Fitting a minibinder to an HXXEE domain-containing protein

The surface our binder covers is a mostly greasy stretch of helices, lined with leucines, valines and aromatic rings, dotted with serine and threonine, and edged at one end by arginines. It belongs to an HXXEE domain-containing protein from unclassified Chloroflexota.

Target sequence: MAAQLARYRPRVVATPWLTLLSILAVSQTTHLFEHVAQIVQIHILGLSGPAARGVVGQLDVEWVHFMWNAWVLLALAILVPSFRRNWWLIGVTLFAGWHLLEHAVIMSTYLRTGVVGSPGLLSAGGLIGGGLPLARPDLHFLYNLAETLPLLIGWKVELEKA

The starting minibinder, 72 residues long: DEEEEEDEEEEEEEEELIEFYRLLFDVIIDNFAYVVKVIASGGDIKSSVKKIVSFFSKNFQRVVDFVQRIAR

Here is the predicted structure of the unmutated complex.
């Protein structure tokens, strides 16, 4: 009995991927609350410019959000092969790719010109057809909401399987 | 005997880690639910922010308590 149980180990392989998914979920939830802080600064407190860059974004709003989105996409790309039946995670990965593309355009403008707060692709004034009638903070709050909620659902699915 | 003890320790550590992640999920969901509740109540923004911060701090205590339990 004991020798047979010792050879039939529980699945240890899933634990590192579940750990990474959990770290990602906490990190992206934090990212969403960073955008909530920015929304409060702009729309409730009436702040603008440097004063409306969230909390962590005070360090360098363009680099903070670029690196955060790059981390999110990288983690998702690593996780999807391990959770390939989780359509929530696949969907978030595709959306995160678009969101990082937005920040790549924004970062390109920032590095070439020093301009902070450029519209990227789809915010008002953006490169795709002049963008949507949404300021960049509003659009990117919605991007983070659309990423965080499916990520949390996908995380719940995997936590229930564990 | 030695191999069996290592397997049991790994299983216990994995179960605690998964329990921890389930706790983190529950804390996050409870935080979101509270934010929605406060926004829906339509109160003054300063009062609402105080309530939310207070709740997040209190709710996070569940995480601190868990970590303290397994550290002993």
């Amino acid at each position: 009995m004991a020798a047979q149980l010792a050879r039939y180990r529980p699945r240890v392989v899933a634990t590192p991927w579940l750990t990474l998914l959990s770290i990602l979920a906490v990190s992206q939830t934090t990212h969403l609350f960073e955008h909530v802080a920015q929304i409060v600064q702009i729309h409730i407190l009436g702040l603008s410019g440097p004063a409306a860059r969230g909390v962590v974004g005070q360090l360098d709003v363009e680099w903070v959000h670029f690196m955060w989105n790059a981390w999110v996409l990288l983690a998702l790309a690593i996780l999807v092969p391990s959770f390939r039946r989780n359509w929530w995670l696949i969907g978030v990965t595709l959306f995160a790719g678009w969101h990082l593309l937005e920040h790549a355009v924004i970062m390109s403008t920032y590095l070439r010109t020093g301009v902070v707060g450029s519209p990227g692709l789809l915010s008002a004034g953006g490169l795709i057809g002049g963008g949507l009638p949404l300021a960049r903070p509003d659009l990117h709050f919605l991007y983070n909401l659309a990423e965080t909620l499916p990520l949390l659902i996908g995380w719940k699915v995997e936590l229930e399987k564990a | 005997d030695e191999e069996e003890e290592e397997d049991e320790e790994e299983e216990e550590e994995e179960e605690e880690l998964i329990e921890f992640y389930r706790l983190l999920f529950d804390v996050i969901i409870d935080n979101f639910a509270y934010v929605v509740k406060v926004i829906a109540s339509g109160g003054d923004i300063k009062s609402s922010v105080k309530k939310i911060v207070s709740f997040f701090s209190k709710n996070f205590q569940r995480v601190v308590d868990f970590v303290q339990r397994i550290a002993r």

Every structure and every effect on binding here comes from computation, not experiment. Each round applies its edits to the best design so far, and edits always refer to the binder.

Round 1. Relative to the starting design, D7S, E11A and Y21E are predicted to weaken the association greatly. Originally, binder D7 forms a salt bridge with target R9, while Y21 lies against target L18, T19 and S22, hydrogen bonding to T19. Binder E11 has no regular partner. The variant cannot be placed reliably, but removing a charge pair and putting a carboxylate beside a leucine could both hurt. We keep the original.

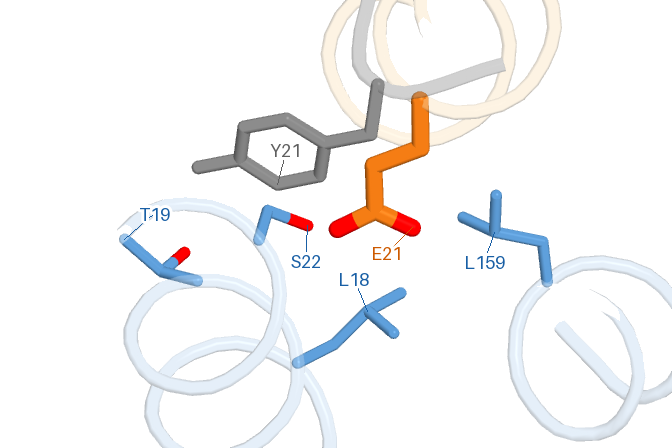
Y21E near target L18, T19 and S22, with the variant laid onto the earlier pose, the old side chain in gray, the new one in orange and target residues in blue. Dashes in these pictures mark polar contacts in a single prediction; the text follows the consensus of the predictions, so the two can differ.

Round 2. The E11D, F32Y variant is expected to bind less strongly. Binder position 11 has no lasting contact either way. F32 sits among target T29, L32, F33 and L152, whereas Y32, in a different binding pose, meets target T30 and V55 and hydrogen bonds to E34. The added hydroxyl may be a poor match for the original oily site.

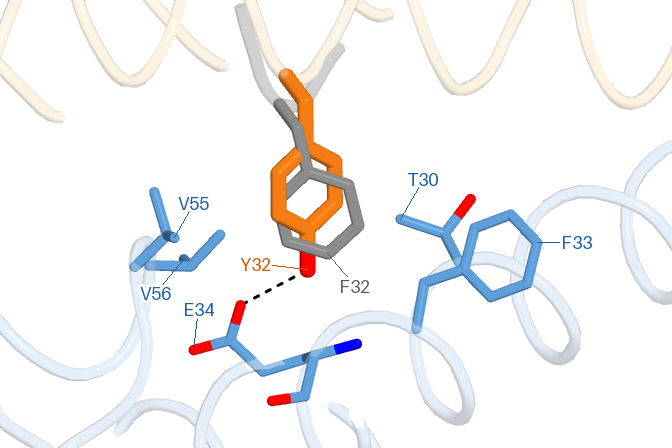
F32Y near target T30, E34 and V55, with the old binder laid onto the new pose.

Round 3. Versus the starting design, the E14S, Y21S variant is predicted to be the stronger binder. Binder E14 only grazes the target, while S14 rests against target T15. S21 trades the tyrosine's broad contact for a hydrogen bond to target S22. Binder L17 now reaches target T15, and binder L24 and I28 reach target V26, although some packing on target L152 and L159 goes. Smaller side chains may let the helix settle differently. Both edits carry forward.

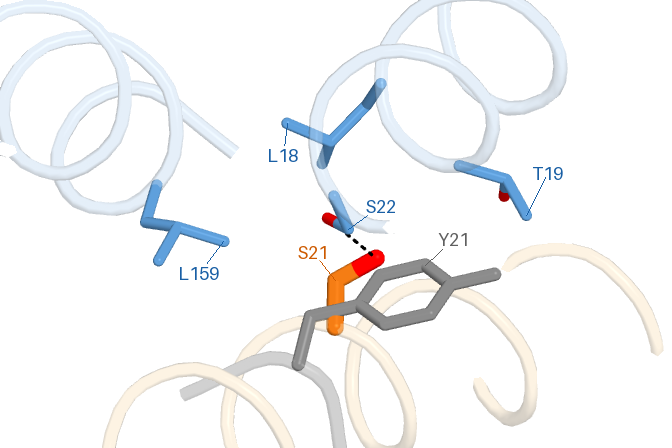
Y21S beside target L18, T19 and S22.

Round 4. Relative to the best design so far, D7S, S21N and R22K sharply weaken the modelled association. Binder S7 hydrogen bonds to target R9 but cannot form the salt bridge. K22 touches target L159 without arginine's hydrogen bonds to the backbone of L159 and A162. N21 adds contacts with target L18 and T19, while binder L24 loses target V26. The losses may outweigh the gains, though no single edit can be blamed.

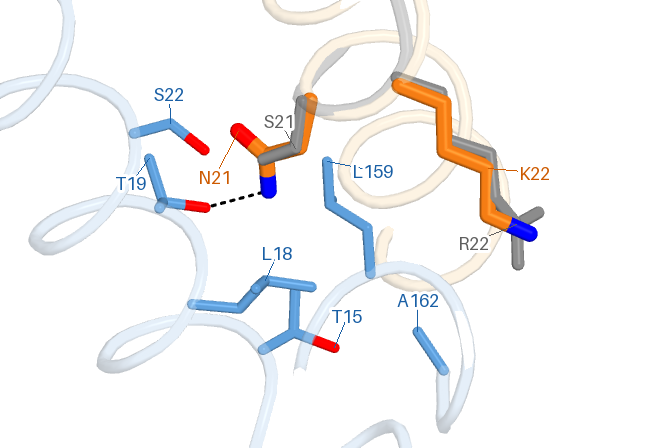
S21N and R22K with target T19, S22, L159 and A162.

Round 5. The S14E, R22K, F32I variant is predicted to bind less tightly. Binder I32 keeps target T29 and F33 but misses L32 and L152, perhaps for lack of reach. K22 again lacks the backbone hydrogen bonds. E14 touches target V12 as well as T15, but binder D7 and E10 lose their salt bridges to target R9.

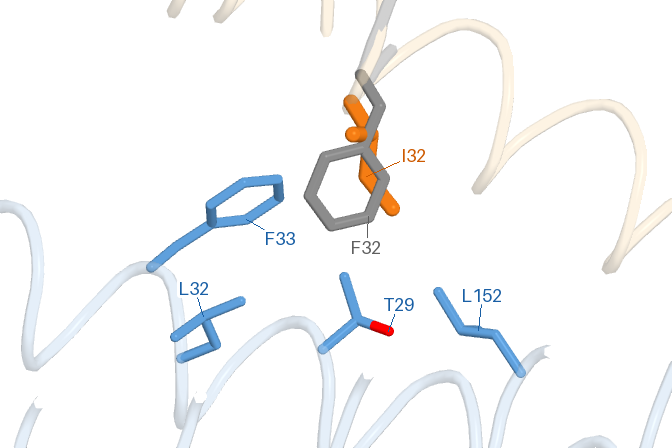
F32I among target T29, L32, F33 and L152.

Round 6. Against the best design so far, the E11I, L17N, L24F variant is computed to be much the weaker binder. The pose changes. Binder position 11 loses its salt bridge to target R9 and its contact with V12. Position 17 moves from target T15 to Q41 and L47, and position 24 from target V26 and W155 to a patch around F33 and V55. Any of these edits might unsettle the earlier arrangement.

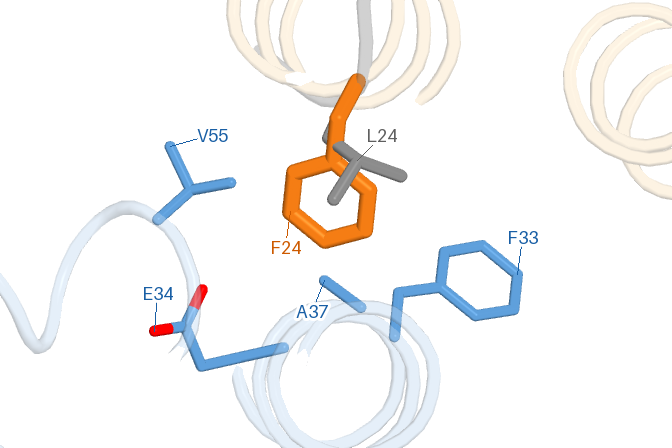
L24F near target F33, E34, A37 and V55, with the old binder laid onto the new pose.

Round 7. Together, E11G, S14N and I28L are predicted to weaken the association severely. Beforehand, binder E11 pairs with target R9, S14 meets target T15, and I28 nestles against target V26, T29 and W155. The variant has no dependable placement to compare. Glycine removes a charge and tends to loosen helices, which is one possible cause.

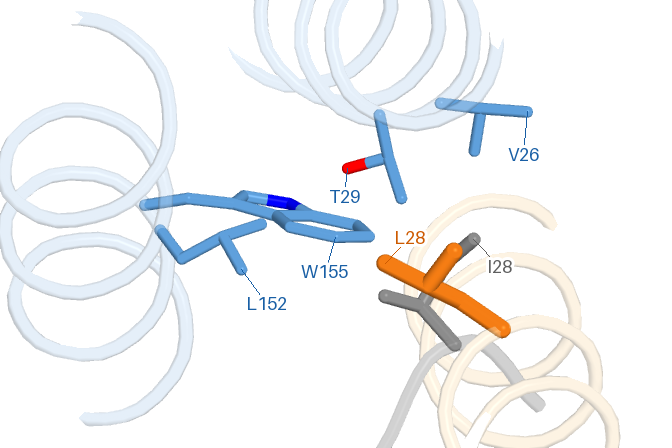
I28L beside target V26, T29 and W155.

Round 8. The E4D, S21N variant is expected to bind far less strongly. Binder E4 has no consistent partner, while S21 hydrogen bonds to target S22. It is tempting to suspect the larger asparagine, but the variant's position on the target is uncertain, so contacts cannot explain the drop.

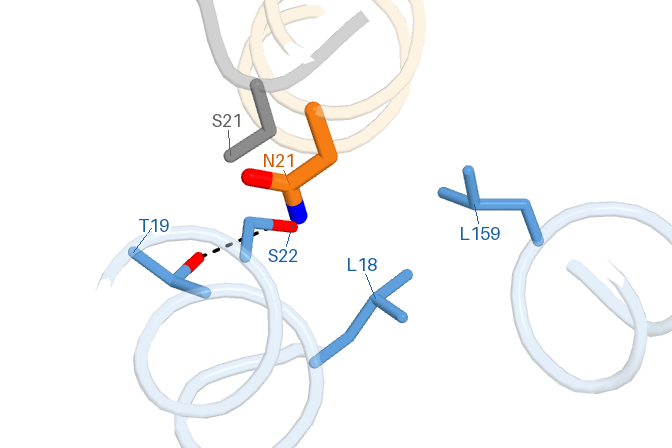
S21N beside target L18, T19 and S22.

Round 9. Versus the best design so far, the S14V, I28T, I39L variant is the stronger binder in the prediction. Binder position 14 shifts from target T15 to R11 and V12, where valine offers a nonpolar surface. T28 keeps target T29 and W155 but gives up V26, and L39 newly brushes target V36. Binder N31 gains target F33, and binder F32 swaps target T29 for L149. The credit belongs to the set, and all three edits carry forward.

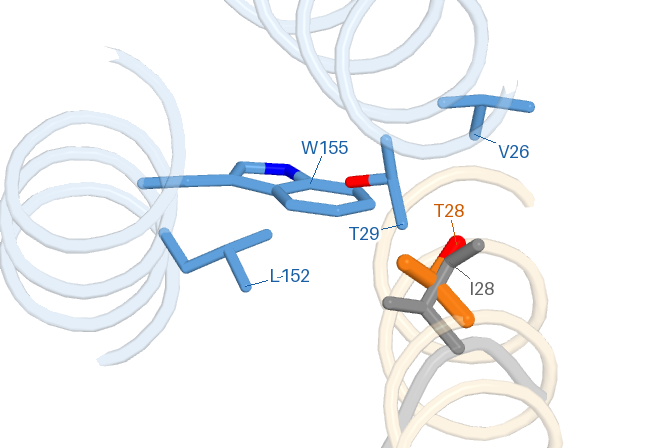
I28T with target V26, T29, L152 and W155.

Round 10. Relative to this updated design, E6V and S21N leave the predicted association about the same. Binder position 6 stays out of the interface. N21 keeps serine's contacts with target L18 and S22 and adds a hydrogen bond to T19, while binder L24 loses target V26. Gain and loss may roughly cancel, and we keep the serine.

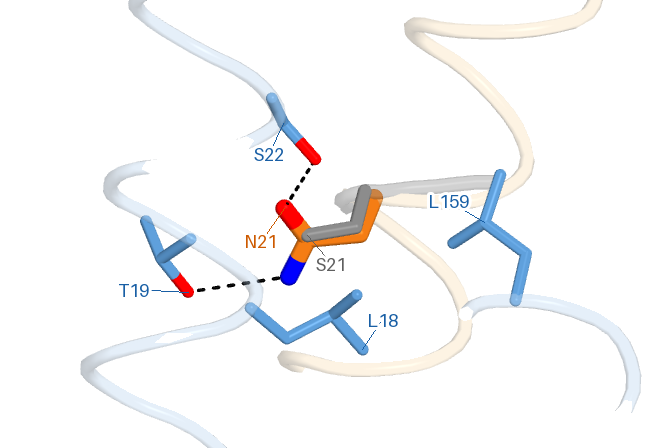
S21N near target L18, T19, S22 and L159.

Round 11. The E4D, S21N variant is predicted to bind about as strongly as the best design so far. Binder position 4 remains unengaged and N21 hydrogen bonds to target T19 and S22, while binder L24 and N31 lose target V26 and F33, respectively. These same edits fare very badly in round 8, so their effect appears to depend on the changes adopted in round 9. Neither is kept.

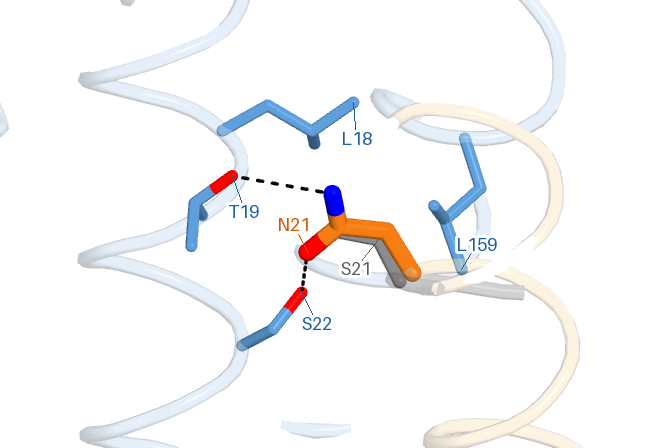
S21N facing target L18, T19 and S22.

Round 12. Compared with the best design so far, the I45D, F56W variant is expected to be the weaker binder. Both edits lie on the binder's second helix. I45 fits against target V40, I44 and L45, an oily cluster with little to offer a carboxylate, and D45 loses those contacts. W56 still meets target F33, though binder N31 no longer does. Aspartate looks the likelier cause, but it is not tested alone.

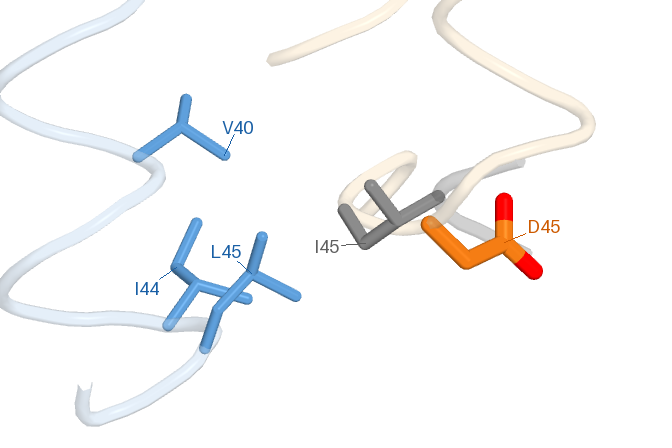
I45D beside target V40, I44 and L45.

Round 13. The edits I18D, N31V and I45V greatly weaken the computed association. Binder I18 rests on target A162, which D18 only skims. V31 retains target F33, and the shorter V45 keeps target V40 and L45 but misses I44. Binder D7, E10 and E15 also lose their salt bridges to target R9 and R11, suggesting a disturbance at both ends of the interface.

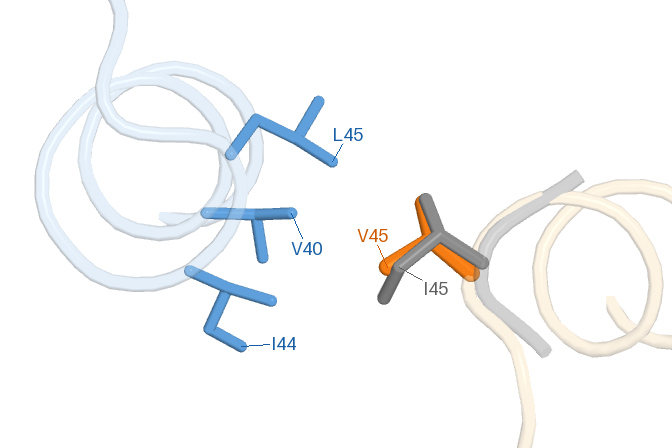
I45V beside target V40, I44 and L45.

Round 14. The E15V, F32W variant is modelled as binding less strongly. Valine removes binder E15's salt bridge to target R11. W32 keeps target L32 and F33 and picks up T29, but leaves L149 and L152, and binder N31 loses target F33. The larger ring may fit less well between the target helices, although the lost charge could matter too.

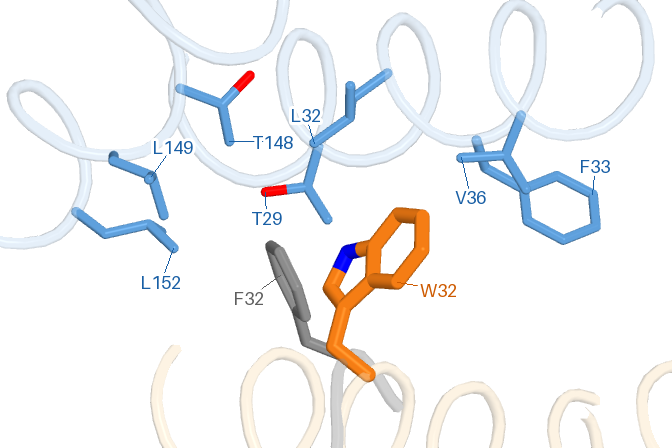
F32W among target T29, L32, F33, L149 and L152.

Round 15. Versus the best design so far, the S21V, L39M variant is predicted to be by far the weaker binder. Binder S21 touches target L18 and hydrogen bonds to S22, while L39 only brushes target V36. No trustworthy arrangement emerges for the variant. Valine's branched side chain cannot make that hydrogen bond and may crowd the site, but methionine's part is unknown.

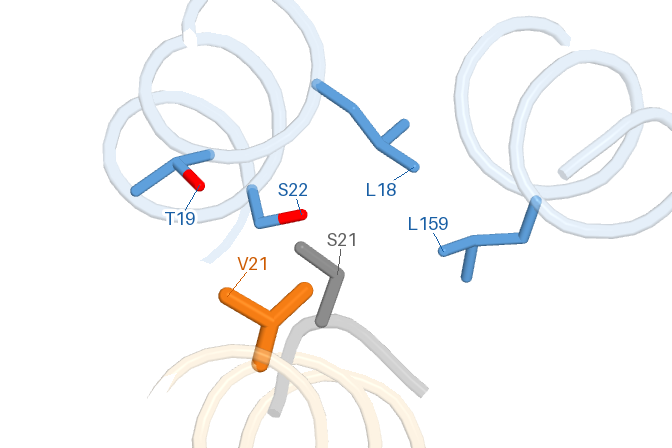
S21V near target L18, T19 and S22.

Round 16. Relative to the best design so far, V14Y and S21M are expected to weaken the association. Binder Y14 retains target R11 but loses V12. M21 spreads over target L18, T19 and S22 without serine's hydrogen bond, and binder L24 loses target V26. That contact is also absent with tyrosine or asparagine at position 21, hinting that bulk here holds the helix away.

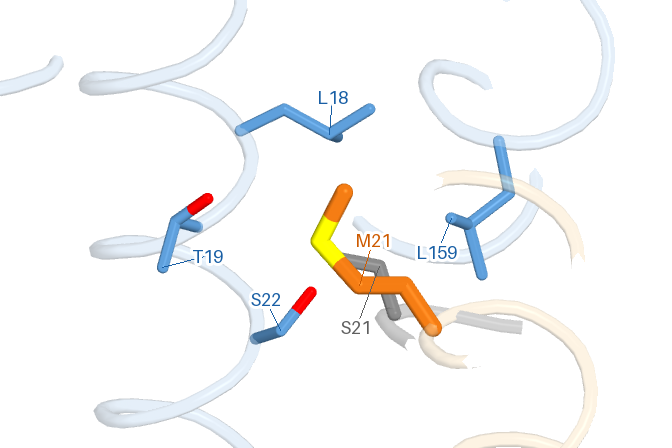
S21M near target L18, T19 and S22.

Round 17. The S21D, L24F, F32L variant is predicted to bind much less strongly. The edits alter the binder's partners for target S22, for target V26 and W155, and for the hydrophobic site around target F33. With no reliable model of the new complex, a buried charge at 21, crowding at 24 and reduced reach at 32 all remain guesses.

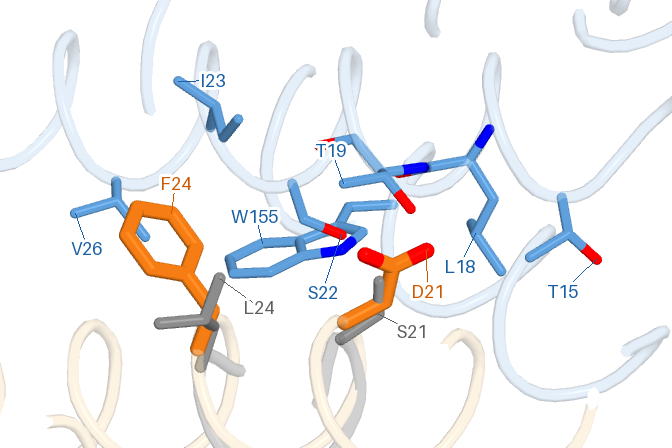
L24F and S21D near target L18, S22, V26 and W155, with the variant laid onto the earlier pose.

Round 18. Against the best design so far, the R22Q, F25Y, F56V variant is computed to be about an equally good binder. Binder Y25 preserves the ring's contacts with target W155, K156 and L159. Yet Q22 loses the hydrogen bonds to the target backbone, V56 and binder N31 lose target F33, and binder E10 loses target R9. The contacts do not explain why this costs so little. The edits are not kept.

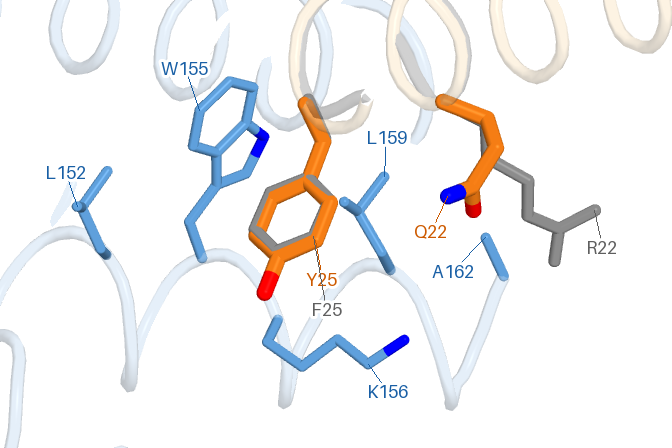
F25Y and R22Q with target W155, K156, L159 and A162.

Round 19. Together, R22K, F25D and I29K are predicted to weaken the association drastically. Before the edits, binder R22 bonds to the target backbone, F25 lies across target W155, K156 and L159, and I29 just reaches target L152. The variant cannot be positioned with any certainty. Replacing two hydrophobic side chains with charges beside this greasy patch is a plausible cause.

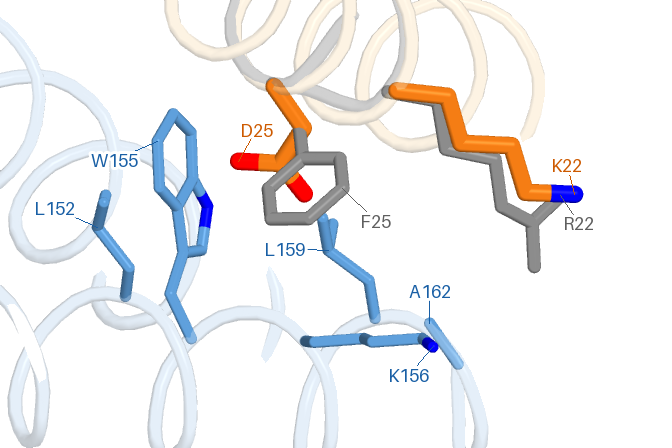
F25D and R22K near target W155, K156, L159 and A162, with the variant laid onto the earlier pose.

The best design overall comes from round 9. It differs from the start by E14V, Y21S, I28T and I39L, and is predicted to bind far better, with a confidently modelled interface.

Final sequence: DEEEEEDEEEEEEVEELIEFSRLLFDVTIDNFAYVVKVLASGGDIKSSVKKIVSFFSKNFQRVVDFVQRIAR

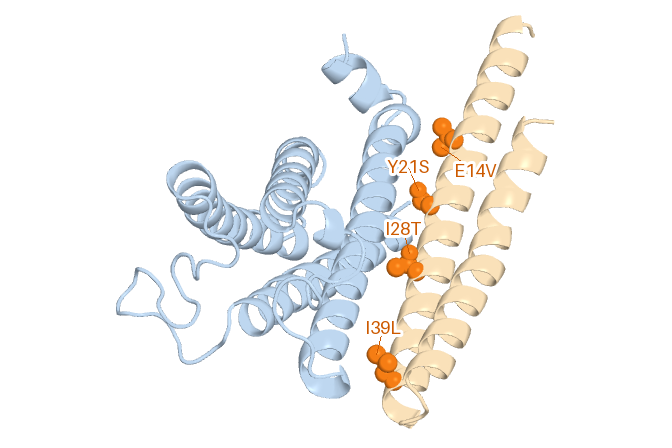
The final complex, with the target in pale blue, the binder in pale orange and side chains that differ from the start as orange spheres.

So what does this target want? The predictions favor a long helix with an acidic end and a mostly hydrophobic face. Binder D7 and E10 pair with target R9, and binder E15 with target R11. Next come the binder's nonpolar V14, L17 and I18, then L24, an aromatic ring at 25 and T28 around target W155. Phenylalanine is favored at binder position 32, where it spans target L32, F33, L149 and L152. On the second helix, isoleucine at 45 covers target V40, I44 and L45. Binder R22 and F56 also make contact but appear more replaceable.

At binder position 21, the predictions favor a small, neutral hydrogen bonding partner for target S22: serine, with asparagine tolerated in the final background. They disfavor variants that put acids at binder positions 18, 21, 25 or 45, replace F32, or remove the acids facing the target's arginines. Because the edits always come in combinations, each of these preferences is an inference.